Scientist: This site on a cytosolic fatty-acid binding domain protein from Notodromas monacha mixes greasy helices and strands with charged side chains and exposed backbone. How does a minibinder satisfy them all?

The target is: MADMDCIIGKWKMVSSENFDDYMKALGVGIVLRNLANVATPTIEFSKGDDDTWTMTTSATFRTVEIKFKLNEEFEEVTGDGRKCATTFSFENGVLTQKQVGKDGSKNSELIRTFKGDDLTTVLKVDDVVCTRVYKKV

The starting binder is: QKIKIDNEKDIELFEIVSQSGSPEFQKAWAKVSDGEFKNEEELKKFVKALKKALEEFLENKDEYDEEDVEKLEIYLDIFLQ

Here is the predicted structure of the unmutated complex.
């Protein structure tokens, strides 16, 4: 049984499939998409006090931190600029981030499967599925 | 085929980044004054110049309007997915 502590650590992206179509579905312009397609982000998960988790994501130009508690809704501004009611849930090595769009914005979901030193993230919006794979570093 | 530059966030980003004075980006931006790339090759050259100009801008971000820096940084959050 995978315990939530399995997510702790630093993860570097090593492959990406269909991210361009994911961004296009979210209305990201062609220039930003071309720039973003070559980025290799790093994600760090750490455990804080009071059952609070921190997800820190960084790339060449940018570092962003999200603090969350499992199954507790919060307002997130997504990477593409949507305001979402977001909830993180965890079961059997799978961390699921559901993003429910506000004010007519689209819903999306990031499903992170942790297996040993592998993290597979599946990003979903509309009928678009993007897969990004990370390795523990 | 021609590729339109019609996304408002893309255009705002170019305008902010142009403040860095990067010669390569200034030349690339001037060539698309009609709001179009001639083909994919021109787009990729533009993206390369933009990347370099972004790096220069962010290395010197204290020299620029704080609101412009913040807006640019928000637009770059897409890189973090």

Colleague: It has to cover nonpolar surface while giving buried polar groups partners. All structures and binding changes here are computed, with no measurement to confirm them.

Scientist: In the first round, would I to V at position 3 and L to F at position 50 hurt the binder's grip?

Colleague: No, predicted binding holds steady. V3 still meets target I30, and F50 reaches target V31 and L32 as well as L35. The broader contact brings no clear gain, so the start remains the working design.

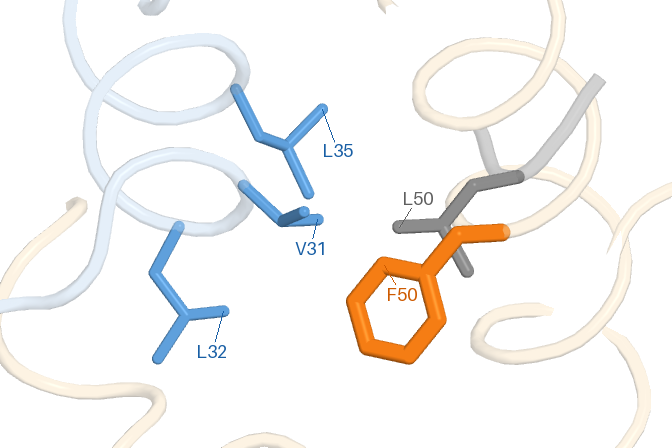
L to F at position 50 beside target V31, L32 and L35, with the old side chain gray, the new orange and the target blue. These views use one predicted model apiece and draw its polar contacts as dashes; the text goes by what most predictions agree on, which may be fewer bonds.

Scientist: How do D to N at 10, E to D at 73, Y to F at 75 and L to M at 80 look?

Colleague: Poor; predicted binding deteriorates. Binder D10 hydrogen-bonds to the backbone of target I30, V31 and L32, and neutral N10 loses those bonds. D73 keeps its salt bridge to target R62 but drops a backbone bond, and M80 loses target S58. Any of these could contribute.

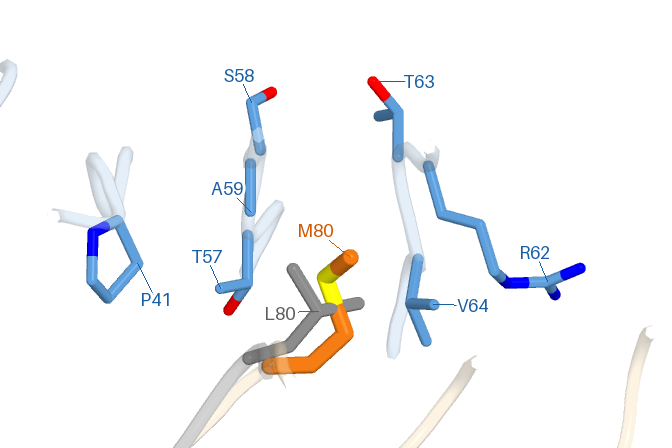
L to M at position 80 near target T57, A59, R62 and V64.

Scientist: Is D to Y at 10 with D to E at 77 an upgrade?

Colleague: No, it's a large predicted downgrade. E77 keeps the salt bridge to target R62, but Y10 trades aspartate's backbone bonds for one to target G29. Probably a bulky ring cannot replace a compact carboxylate that accepts bonds from the helix's exposed amides.

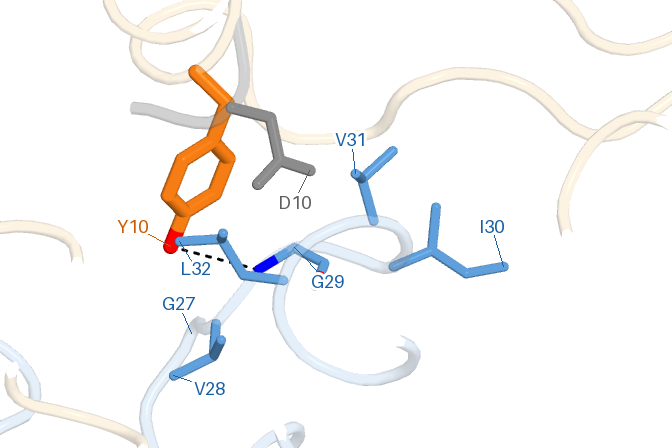
D to Y at position 10 beside target G29 through L32.

Scientist: Would F to L at 37 and V to E at 47 weaken the grip?

Colleague: No, they are predicted to improve it, and this becomes the working design. L37 lets go of target V31, while E47 gives up target L35 and hydrogen-bonds to target N34. A polar partner plausibly suits that amide, though neither substitution is tested alone.

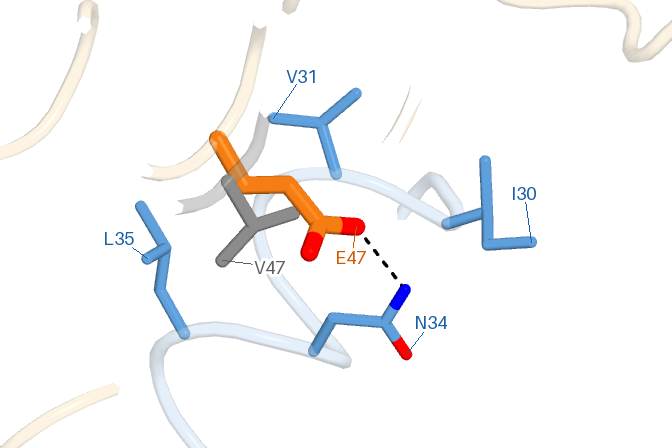
V to E at position 47 near target N34 and L35.

Scientist: How do Q to K at 26, L to Y at 43, E to V at 47 and F to M at 79 look?

Colleague: Unfavorable; modelled binding falls. V47 loses the bond to target N34, and M79 loses target F61. Y43 bonds to target N34 and the I30 backbone, apparently too little to compensate. Position 26 stays out of contact.

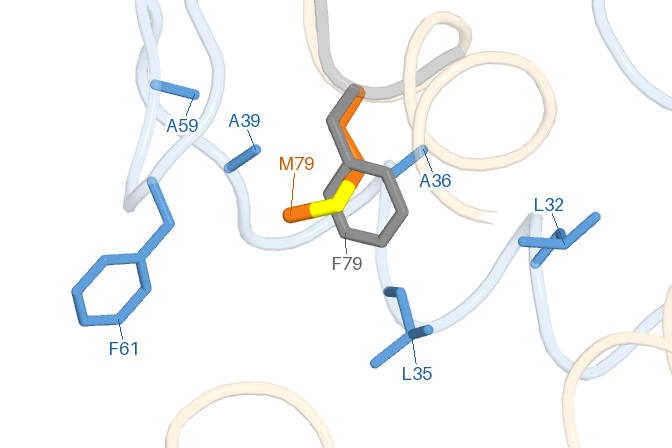
F to M at position 79 near target L35, A36, A39 and F61.

Scientist: Do L to I at 54, Y to L at 75, F to S at 79 and Q to M at 81 make an upgrade?

Colleague: Yes, a predicted upgrade, and all four enter the working design. Like the old glutamine, M81 meets target F19, but it adds target Y22, G79 and D80 while losing a bond to Y134. I54 and S79 leave target F61, and L75 only grazes the target. Methionine's flexible, nonpolar chain may suit this aromatic pocket, but the credit cannot be divided.

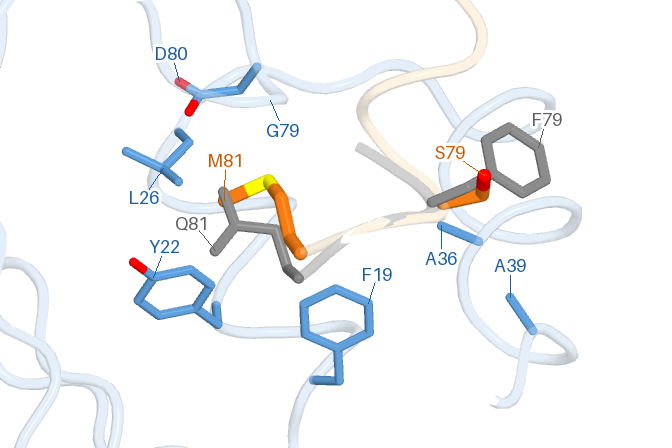
Q to M at position 81 and F to S at position 79, with target F19, Y22, A36 and A39.

Scientist: Would L to F at 43 and K to R at 44 hurt?

Colleague: No, binding is expected to hold, so the working design stays. F43 keeps target I30 and adds V31, suggesting room for a ring. Neither side chain at 44 makes steady contact.

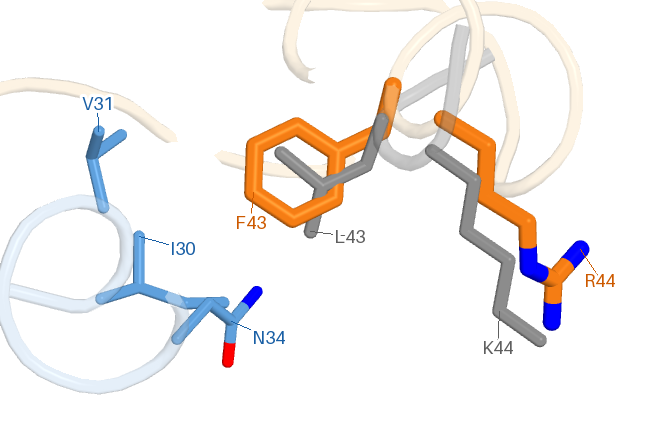
L to F at position 43 and K to R at position 44, near target I30, V31 and N34.

Scientist: How does D to H at 10 look with E to Q at 47, E to Q at 73 and I to Q at 78?

Colleague: Very poor in the prediction, with no reliable pose to inspect. The binder loses carboxylates facing the target's helix backbone, N34 and R62. It also loses I78, which nestles among target M23, V28, L32 and A36, where a polar amide probably fits badly.

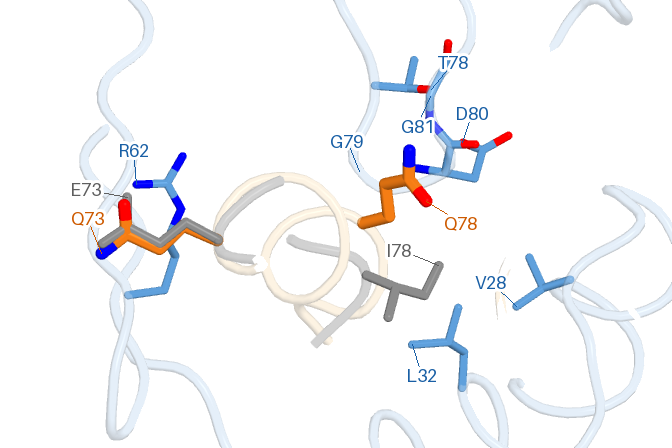
I to Q at position 78 and E to Q at position 73, overlaid on the earlier pose near target V28, L32 and R62.

Scientist: Is E to D at 73 with L to I at 80 an upgrade?

Colleague: No, it's a predicted sideways move, and isn't kept. D73 retains both the salt bridge and the backbone bond to target R62. I80 covers the same target strand residues as leucine, so similar chemistry seems tolerated.

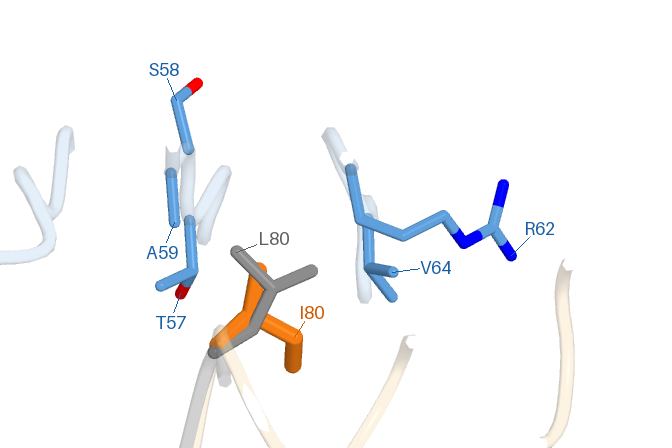
L to I at position 80 against target T57, S58, A59, R62 and V64.

Scientist: Would Y to E at 64 and L to R at 80 hurt the grip?

Colleague: Yes, they are predicted to weaken it. Binder position 64 makes no steady contact either way. R80 hydrogen-bonds to target T57 but abandons S58, A59 and R62, so charge probably serves this patch less well than a compact hydrocarbon.

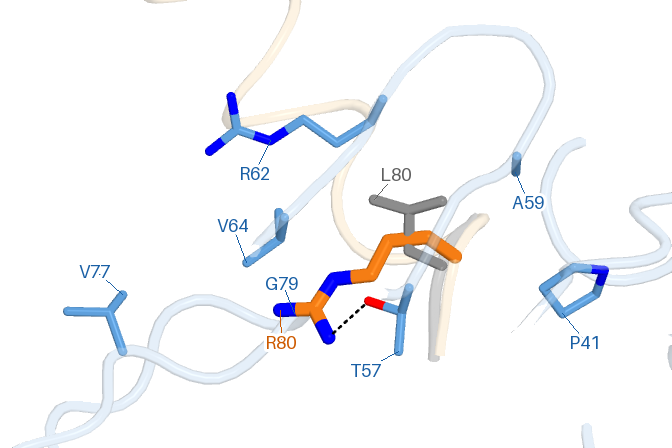
L to R at position 80 near target T57, R62 and V64.

Scientist: How do N to G at 7 and L to I at 43 look?

Colleague: Poor; computed binding drops sharply. G7 loses asparagine's bond to the target G27 backbone and its contact with G29. I43 slips off target I30. Both losses flank the region held by binder D10, and glycine may also loosen the binder's loop.

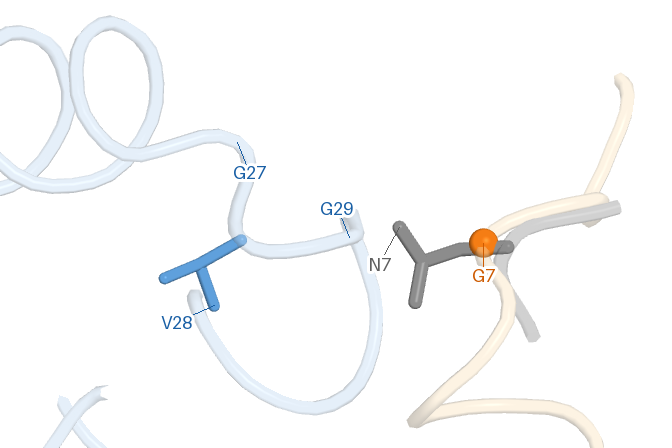
N to G at position 7 beside target G27, V28 and G29.

Scientist: Are D to R at 10, E to T at 47, I to M at 54 and D to E at 77 an upgrade?

Colleague: No, a steep predicted downgrade, and the pose is too uncertain to read. One suspect is R10, whose positive charge would suit the target's backbone amides poorly.

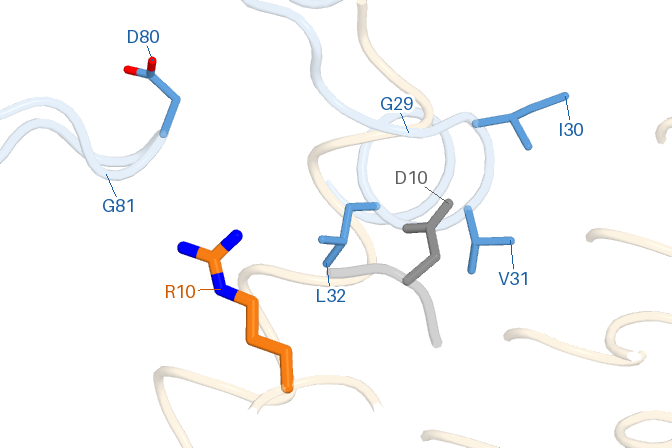
D to R at position 10, overlaid on the earlier pose beside target G29 through L32.

Scientist: Would L to M at 13, E to Y at 47, E to D at 55 and L to E at 80 hurt?

Colleague: Yes, predicted binding weakens greatly. M13 widens its hydrophobic contact and Y47 still bonds to target N34, but D55 scarcely reaches target F61. E80 keeps only target T57 and V64, again suggesting that charge is unwelcome there.

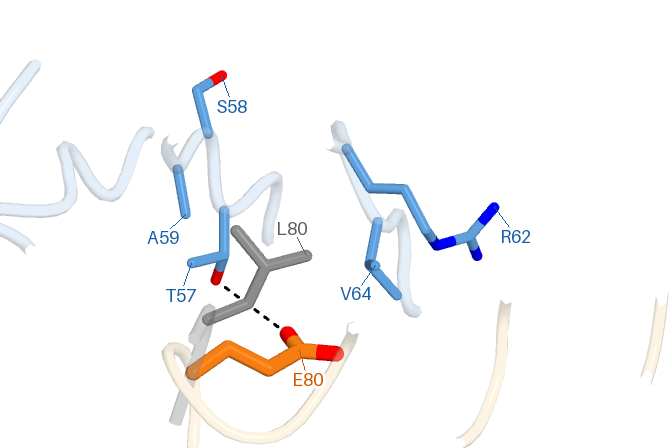
L to E at position 80 near target T57, A59 and V64.

Scientist: How do N to A at 7, K to L at 9, E to V at 73 and L to S at 80 look?

Colleague: Much weaker in the model, and the binder shifts. It loses bonds to the target G27 and D80 backbones and the E73 salt bridge to target R62. S80 seems too small to cover the strands.

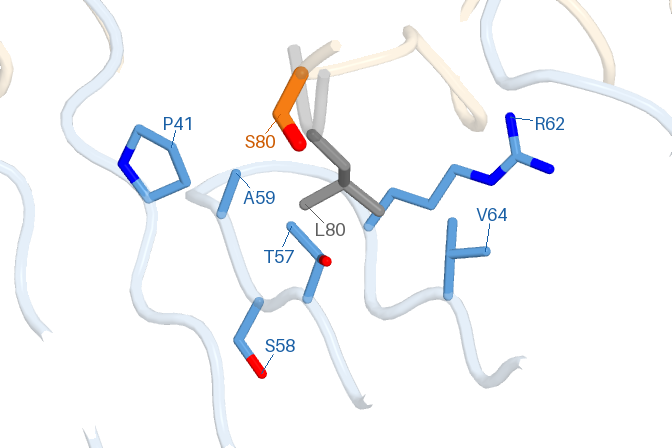
L to S at position 80 near target T57 and A59.

Scientist: Do N to Q at 7, F to W at 14, D to Y at 77 and S to A at 79 give an upgrade?

Colleague: No, a large predicted downgrade, without a trustworthy pose. Y77 cannot form a salt bridge to target R62, and larger side chains at 7 and 14 might crowd target G27 and V31, but that is conjecture.

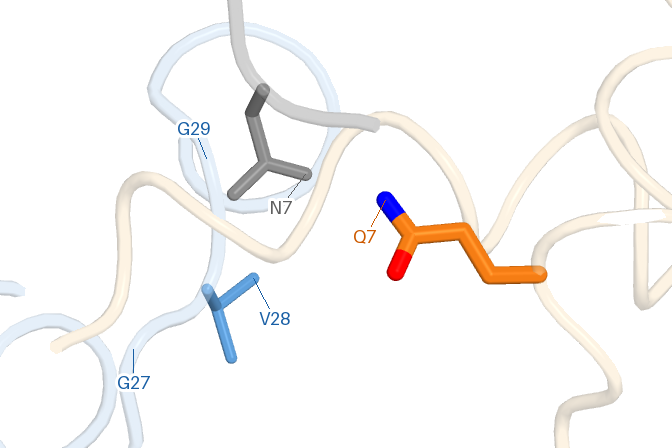
N to Q at position 7, overlaid on the earlier pose beside target G27, V28 and G29.

Scientist: Would I to V at 3 and F to D at 14 loosen the grip?

Colleague: Yes, severely, by prediction. D14 loses phenylalanine's contact with target V31, and binder L43 and E47 lose their partners too. V3 appeared harmless in the first round, so replacing a hydrophobic ring with a charge is the likelier cause.

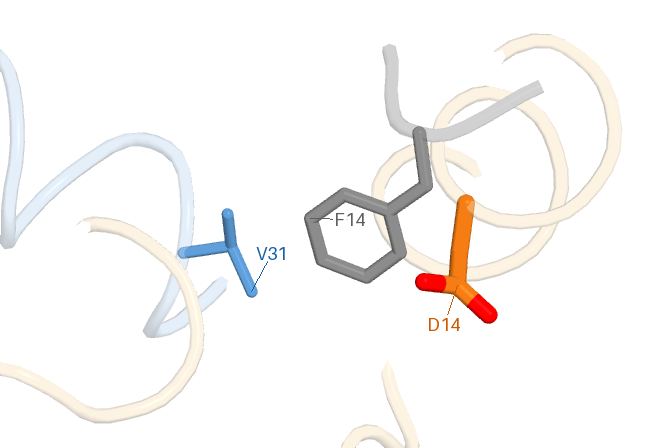
F to D at position 14 beside target V31.

Scientist: How do E to F at 47 and D to N at 77 look?

Colleague: Unremarkable, with predicted binding unchanged, so neither is kept. F47 trades the bond to target N34 for contact with V31, and N77 hydrogen-bonds to target R62 in place of a salt bridge. Neither charge seems essential.

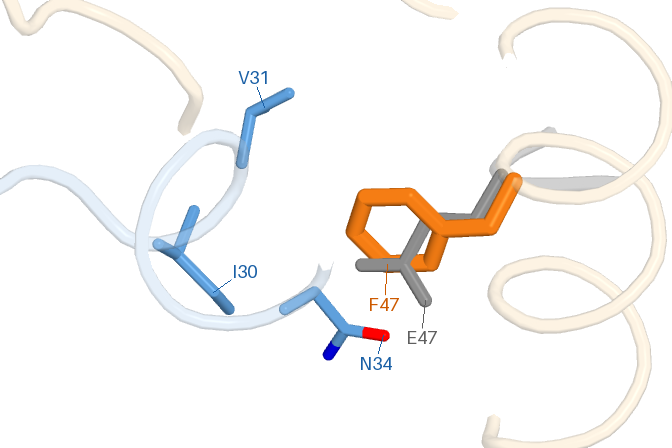
E to F at position 47 near target V31 and N34.

Scientist: Are L to I at 50, I to S at 54, E to F at 55 and I to Y at 78 an upgrade?

Colleague: No, predicted binding falls steeply, and no dependable pose emerges. Tyrosine may be too bulky for the pocket that binder I78 fills, though the other substitutions could also disturb the binder's third helix.

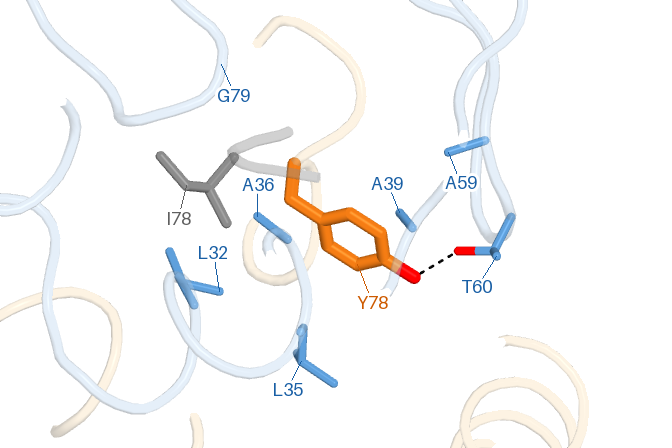
I to Y at position 78 near target L32, L35 and A36.

Scientist: Which design comes out best, and what does this target want?

Colleague: The best predicted binder is the sixth round's, carrying L37, E47, I54, L75, S79 and M81: QKIKIDNEKDIELFEIVSQSGSPEFQKAWAKVSDGELKNEEELKKFEKALKKAIEEFLENKDEYDEEDVEKLEILLDISLM

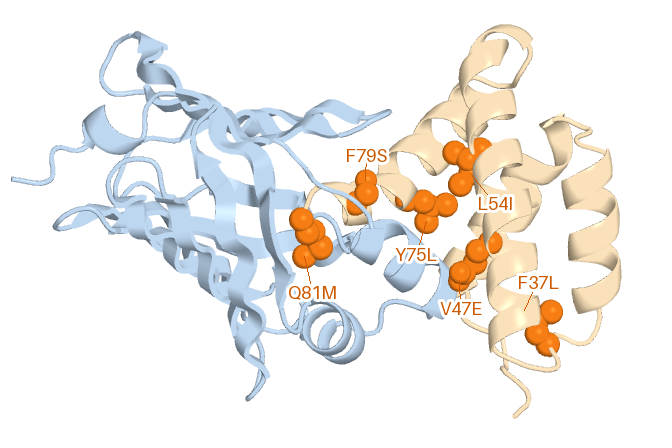
The final complex, with the target pale blue, the binder pale orange and side chains that differ from the start as orange spheres.

Colleague: The predictions favor two main gripping regions. In one, binder N7 and D10 offer short polar side chains to the target backbone from G27 to L32, while L13, F14 and a leucine or phenylalanine at 43 cover the neighboring hydrophobic residues.

In the other, binder I78 and M81 fill nonpolar pockets, leucine or isoleucine at 80 covers the strands, and an acid at 73 pairs with target R62. Positions 47 and 77 allow more variety, and 79 needs no ring.

The predictions argue against replacing N7, D10 or I78, putting charge at 14 or 80, or shrinking 80 to serine. These lessons are inferred from combined substitutions, and extra contact alone does not reliably improve predicted binding.